# Substitutions in an antibody Fv against a cyanobacterial monooxygenase

The antibody covered a mostly helical surface and the neighboring strands of an antibiotic biosynthesis monooxygenase from Cyanophyceae. The helical part mixed charged and nonpolar side chains, while the strands offered tryptophan and leucines. All structures and binding outcomes here were predicted from models, and none was measured.

Target sequence: MTQLTVVAKIQAKSGSEAVLYQELLQLIQPTLLEEGCLNYDLHRSIEDKTLFLFYENWASRVFWEKQIVSEHIGVFQKNTEGLIENWELLLMKPEKSRS

Starting Fv: VH: QVQLQQSGAELVKPGASVKLSCKASGYTDTGEEFYWVKQRPGQGLEWIGEIDLEDGKTNFNEKFKSKATLTVDKSSSTAYMQLSSLTSEDSAVYYCTRGYFSRYWGQGTLVTVSA VL: DIQMTQSPASLSVSVGETVTITCRASENIFIWLAWYQQKQGKSPQLLVYAANILADGVPSRFSGSGSGTQYSLKINSLQSEDFGSYYCQHYSYGSRTFGGGTKLEIK

Predicted starting complex, target first:
Amino acid sequence: MTQLTVVAKIQAKSGSEAVLYQELLQLIQPTLLEEGCLNYDLHRSIEDKTLFLFYENWASRVFWEKQIVSEHIGVFQKNTEGLIENWELLLMKPEKSRS
Amino acid sequence: QVQLQQSGAELVKPGASVKLSCKASGYTDTGEEFYWVKQRPGQGLEWIGEIDLEDGKTNFNEKFKSKATLTVDKSSSTAYMQLSSLTSEDSAVYYCTRGYFSRYWGQGTLVTVSA
Amino acid sequence: DIQMTQSPASLSVSVGETVTITCRASENIFIWLAWYQQKQGKSPQLLVYAANILADGVPSRFSGSGSGTQYSLKINSLQSEDFGSYYCQHYSYGSRTFGGGTKLEIK
Repeated sequence: MTQLTVVAKIQAKSGSEAVLYQELLQLIQPTLLEEGCLNYDLHRSIEDKTLFLFYENWASRVFWEKQIVSEHIGVFQKNTEGLIENWELLLMKPEKSRS
Repeated sequence: QVQLQQSGAELVKPGASVKLSCKASGYTDTGEEFYWVKQRPGQGLEWIGEIDLEDGKTNFNEKFKSKATLTVDKSSSTAYMQLSSLTSEDSAVYYCTRGYFSRYWGQGTLVTVSA
Repeated sequence: DIQMTQSPASLSVSVGETVTITCRASENIFIWLAWYQQKQGKSPQLLVYAANILADGVPSRFSGSGSGTQYSLKINSLQSEDFGSYYCQHYSYGSRTFGGGTKLEIK
């Protein structure tokens, strides 16, 4: 199995960033408990309060695919209706760095 | 590679029941769910429901909750769908799929309901 | 439930043309959308998921795009093997809704 790195960039609509932030926080614990989740780290831009980022690693792509159809993502989709301006996913593989 | 082998065509009478099978073989990197899809002749696709091979939990399209019963046999990696109280509206090809985005599809089972 | 409105219902085109098929959701589904191809007499096959990620083995002439409520599948330089029906699908936990389909026919 090949490890998968995912970067999810999430831009809140102006004025929705506080509510969106709370919903993003609710994803962390359930996702960390999923099989194959290696890390699930939420970041917020220092200069743009509406911009958030998840940095994630999964043991394989199939575990990540399971996560995006999970119940807690379904709840997130429902609860964030109208709060997100834009988002972007980058699917990457780790490159060999040093042994 | 996952392969999904579905049971053969069925010709049944109105009011009867039929039980369709879907056996998964090959490498199983698709997660645990089997999904079922209906396609009437010349028409589009309808999601029926899903069942988890590991724990047997189901989710259904509300339209099919009273029509379809889903079961699994974990030891044989086989999913089953029973269709009850058949009418002509149930005449269709029924597909099973695996993968969270239905990456793998069975060949389909034709069910024909006729008097 | 989310309704998926797919257009056109059918399209008559020639090999080598560029085709765009659209799908509109009744509410925001972000990028939780897939596209499938079904050739005559065959099972459907996954083309695209998460709005724009090509499934393994799908030719690069296919591309998906969109977000929110508006989504498109584009086929550049259409080949003879591309004729058939195309379906979009919204997916989430416990809910999967297909569009009505687009039949792509040779002119």

Numbering runs sequentially along each chain and follows no antibody scheme. Each variant was compared with the parent sequence, meaning the best design up to that point.

## Heavy-chain Y100→K

Heavy-chain Y100, in CDR-H3, lay against target helix residues V62, E65, K66 and V69. Predicted binding fell after Y100→K, and the model could not place the antibody reliably. Lysine might have paired with target E65, but it probably could not replace the ring's broad packing surface.

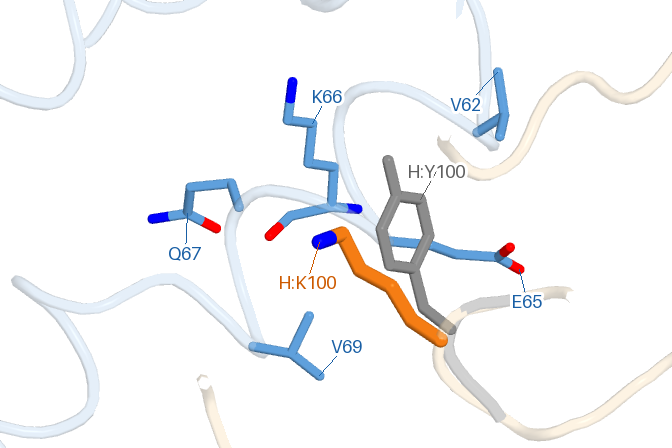
Heavy-chain Y100→K overlaid on the parent's pose near target V62, E65, K66 and V69, with the old side chain gray, the new one orange and target residues blue. In every panel, a dashed line is a polar contact in that particular model; the text follows the consensus of the predictions, so the two can differ.

## Heavy-chain Y100→F

Y100→F kept the ring that rested on those helix residues and removed only its hydroxyl. The modeled complex was weaker, with an uncertain pose. The hydroxyl may have suited the charged surroundings, although no hydrogen bond had been seen for it.

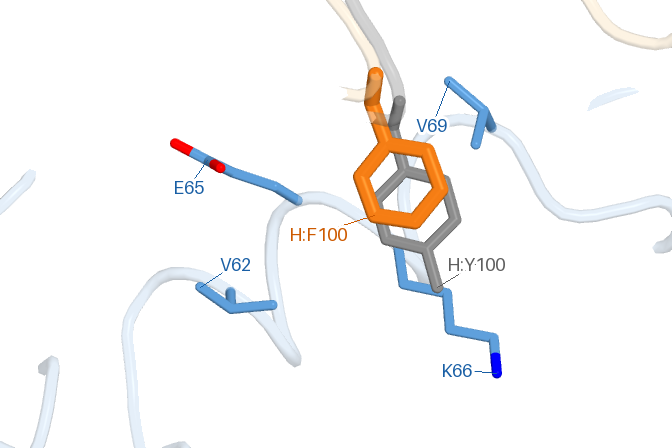
Heavy-chain Y100→F beside target V62, E65, K66 and V69.

## Heavy-chain Y100→W

Y100→W put a larger aromatic group against the same stretch of helix. It weakened predicted affinity and gave no dependable docking, so tyrosine stayed. Together, the replacements suggested that this site favored both tyrosine's dimensions and its polar tip.

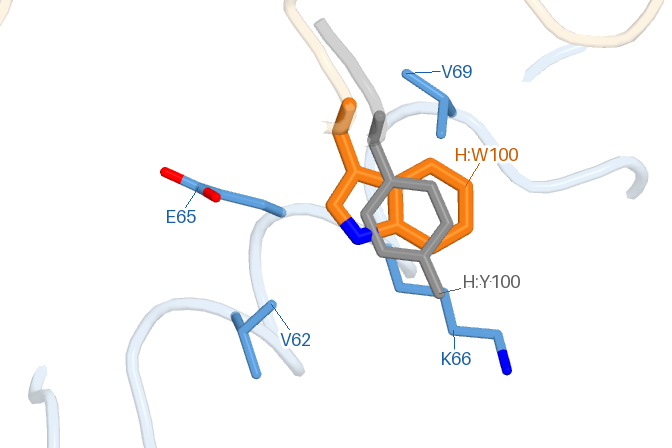
Heavy-chain Y100→W beside target V62, E65, K66 and V69.

## Heavy-chain F101→D

The next CDR-H3 residue, F101, touched target E65, I68 and V69. The F101→D variant was expected to bind more weakly than the parent sequence, and its placement was unresolved. A carboxylate was probably a poor match for nonpolar side chains and a nearby glutamate.

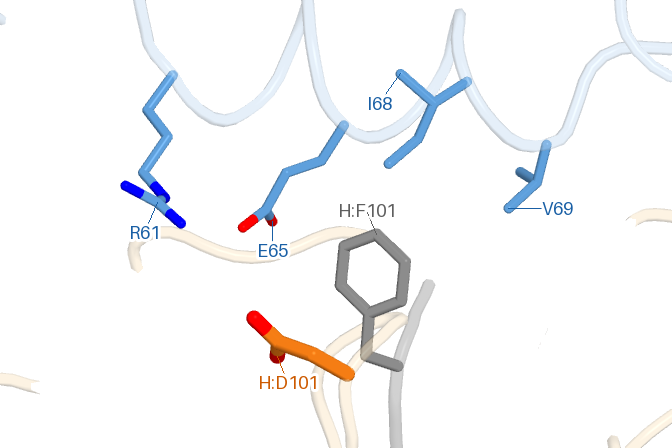
Heavy-chain F101→D with target R61, E65, I68 and V69.

## Light-chain Y49→E

Light-chain framework residue Y49 hydrogen-bonded to target R61 and E65 and also packed against the latter. Computed affinity after Y49→E stood below that of the parent sequence, and no reliable pose emerged. Glutamate could attract the arginine, but it likely repelled target E65 and lacked the ring's packing.

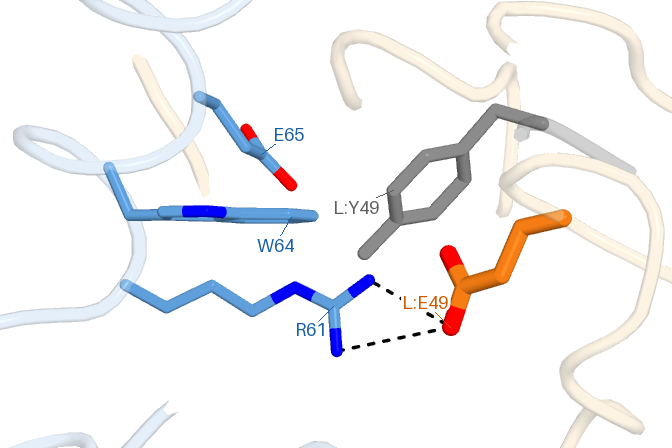
Light-chain Y49→E with target R61, W64 and E65.

## Heavy-chain G31→N

Heavy-chain G31, in CDR-H1, only grazed target V62. Modeled binding declined after G31→N, and the asparagine found no consistent partner on the target. The loop may have needed glycine's flexibility, but the contacts did not establish a cause.

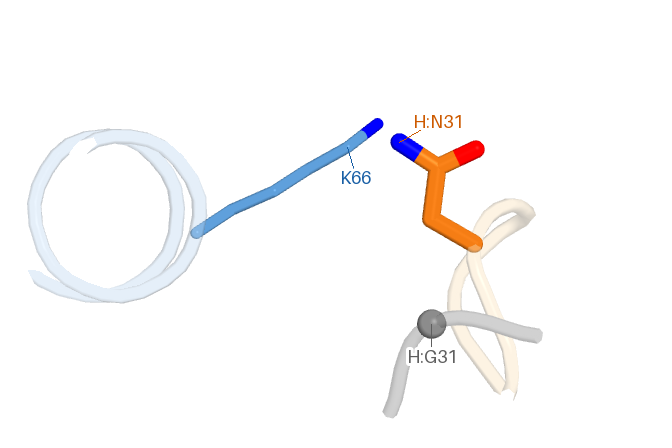
Heavy-chain G31→N near target K66, with the parent antibody overlaid on the variant's pose.

## Heavy-chain D29→W

Heavy-chain D29, in the same loop, also had only a glancing contact with target V62. With D29→W, the predicted complex was much weaker and its arrangement uncertain. So slight a contact did not explain the loss; the bulky indole may have crowded the interface edge or reshaped the loop.

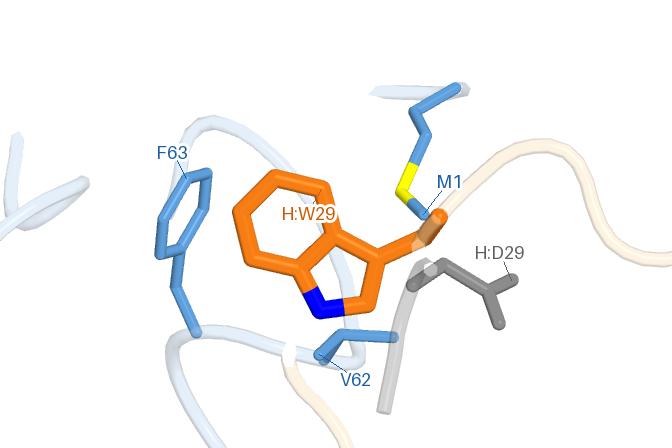
Heavy-chain D29→W with target M1, V62 and F63.

## Light-chain F30→N

Light-chain F30, in CDR-L1, rested on I84 in a target loop. F30→N sharply weakened predicted affinity, leaving no trustworthy pose. A small polar amide probably could not cover this hydrophobic patch.

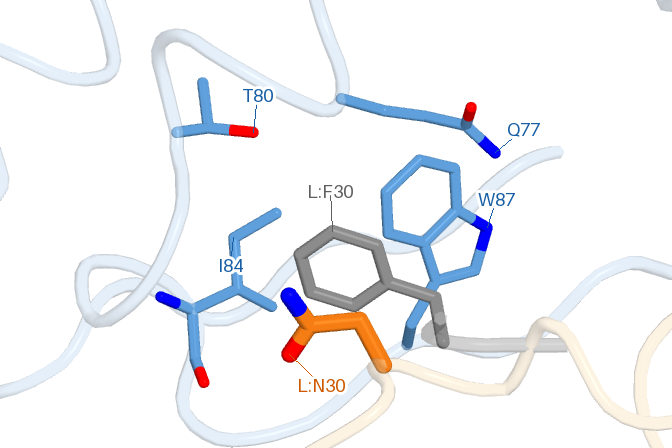
Light-chain F30→N with target Q77, T80, I84 and W87.

## Light-chain S92→T

Light-chain S92, in CDR-L3, brushed target V69 and Q77. The S92→T variant was predicted to bind about as strongly as the parent sequence and was not kept. Threonine still skimmed target Q77, so its extra methyl group apparently found little to pack against.

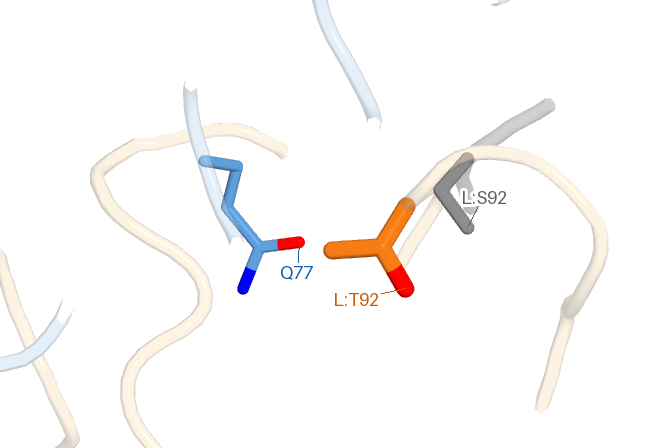
Light-chain S92→T beside target Q77.

## Light-chain Y91→F

The adjacent light-chain residue, Y91, packed against target V69. Computed affinity after Y91→F stood above that of the parent sequence, and this variant became the new parent. The phenylalanine made only a faint contact with target Q77, so direct packing did not account for the gain. Removing the hydroxyl may have lowered the cost of burying the ring near a nonpolar surface.

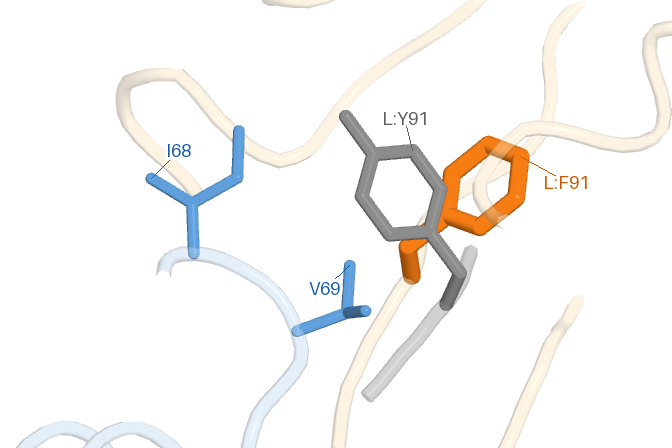
Light-chain Y91→F with target I68 and V69.

## Light-chain Y49→H

Y49→H placed a smaller polar ring where tyrosine had hydrogen-bonded to target R61 and E65. Predicted binding dropped steeply, and the model settled on no clear pose. Like glutamate, histidine probably lacked the reach and geometry to bridge that charged pair.

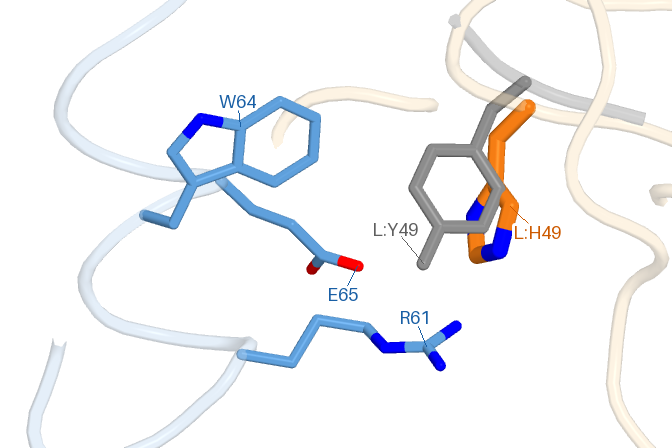
Light-chain Y49→H overlaid on the parent's pose near target R61, W64 and E65.

## Heavy-chain F101→W

F101→W enlarged the heavy-chain ring that lay on target E65, I68 and V69. The modeled complex was weaker. The antibody shifted, leaving the tryptophan in marginal contact with target I68. Heavy-chain Y100 lost its packing on target E65 and K66, and heavy-chain R103 lost its salt bridge to target E65.

Light-chain N28 gained a hydrogen bond to the backbone of target E85, while light-chain F30 packed on target I10 and bonded through its backbone to target W87. These gains apparently did not compensate for the indole displacing CDR-H3 from the helix.

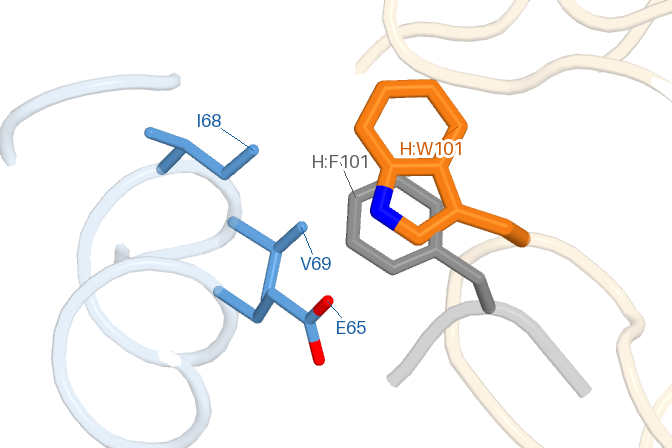
Heavy-chain F101→W with target E65, I68 and V69.

## Light-chain I31→V

Light-chain I31, in CDR-L1, touched target I68 and strand residues W87 and L89. I31→V left predicted affinity essentially as it was, and isoleucine was retained. Valine held the strand contacts but no longer reached target I68. Light-chain W32 lost its hydrogen bond to that residue's backbone and its packing on target Q77, while light-chain F30 picked up target F76. The changes seemed to offset one another.

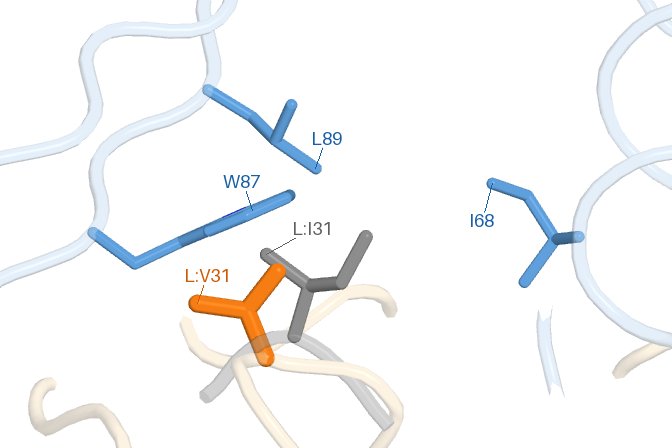
Light-chain I31→V with target I68, W87 and L89.

## Light-chain I53→S

Light-chain I53, in CDR-L2, sat against target W64 and L91. The I53→S variant was expected to bind far more weakly than the parent sequence and could not be docked with confidence. Serine was likely too small and polar to cover these hydrophobic side chains.

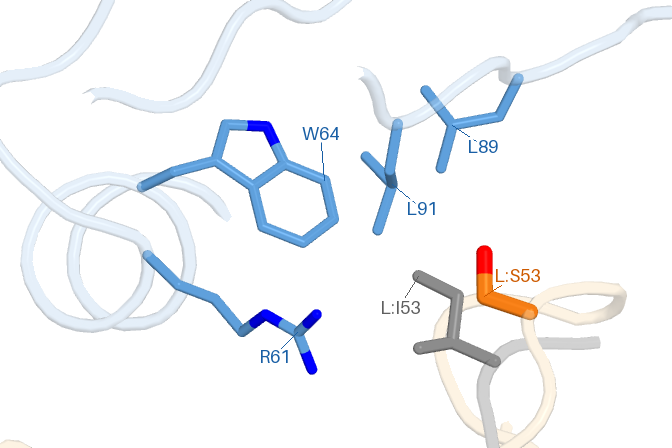
Light-chain I53→S with target R61, W64, L89 and L91.

## Light-chain F30→L

In the parent sequence as it then stood, light-chain F30 contacted target I84, N86 and W87. Modeled affinity after F30→L stood above the parent's, and the substitution was carried forward with light-chain Y91→F. Leucine kept target I84 and W87 but gave up N86. Set beside the asparagine result, this suggested that the site needed hydrophobic character without requiring a ring.

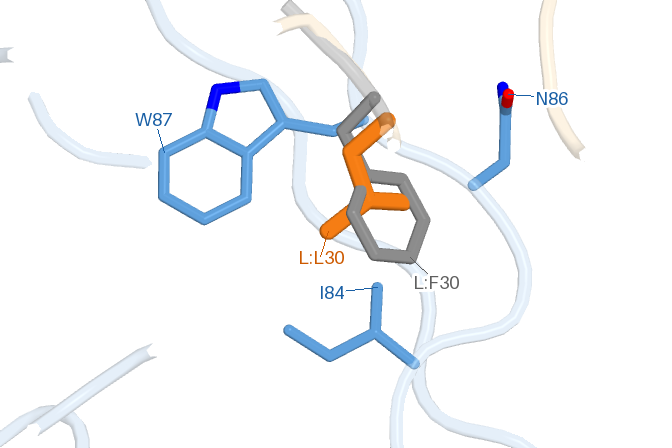
Light-chain F30→L with target I84, N86 and W87.

## Heavy-chain F101→V

F101→V put a small branched side chain in place of the heavy-chain ring on target E65, I68 and V69. Predicted binding improved, and the substitution was kept. Valine only brushed target E65 and I68, but light-chain F91 now packed on target I68 and V69. The smaller residue probably made room for that ring, while avoiding aspartate's charge and tryptophan's bulk.

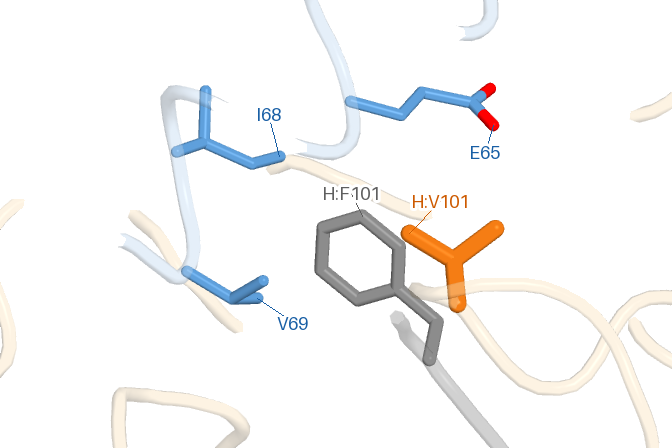
Heavy-chain F101→V with target E65, I68 and V69.

## The resulting design and what the target favored

The best design combined heavy-chain F101→V + light-chain F30→L + light-chain Y91→F. It was predicted to bind far better than the starting Fv, with a confidently modeled interface.

Final Fv: VH: QVQLQQSGAELVKPGASVKLSCKASGYTDTGEEFYWVKQRPGQGLEWIGEIDLEDGKTNFNEKFKSKATLTVDKSSSTAYMQLSSLTSEDSAVYYCTRGYVSRYWGQGTLVTVSA VL: DIQMTQSPASLSVSVGETVTITCRASENILIWLAWYQQKQGKSPQLLVYAANILADGVPSRFSGSGSGTQYSLKINSLQSEDFGSYYCQHFSYGSRTFGGGTKLEIK

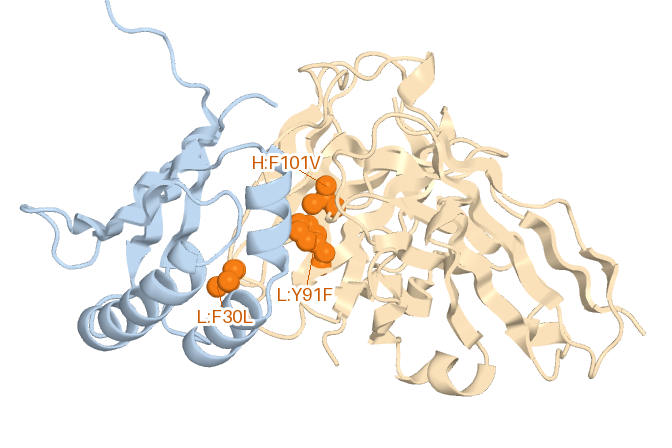
The final complex, with the target pale blue, the antibody pale orange and the substituted side chains as orange spheres.

On the target helix, the predictions favored tyrosine at heavy-chain 100 to cover target V62, E65, K66 and V69, and tyrosine at light-chain 49 to bridge target R61 and E65. Target I68 and V69 were best served by phenylalanine at light-chain 91 together with a small nonpolar residue at heavy-chain 101. Heavy-chain R103 paired with target E65, and light-chain W32 packed on target I68, I73 and W87, though neither was varied.

Toward the strands, the models favored aliphatic side chains. Light-chain L30 finally lay on target F76, Q77 and W87, light-chain I53 covered target L91, and either isoleucine or valine at light-chain 31 met target W87 and L89.

The predictions argued against acids near target E65, small polar residues at light-chain 30 and 53, and tryptophan at heavy-chain 29, 100 or 101. They also favored leaving heavy-chain G31 in place. Overall, they preferred tyrosines on the charged part of the helix and nonpolar side chains elsewhere that left their neighbors room to pack.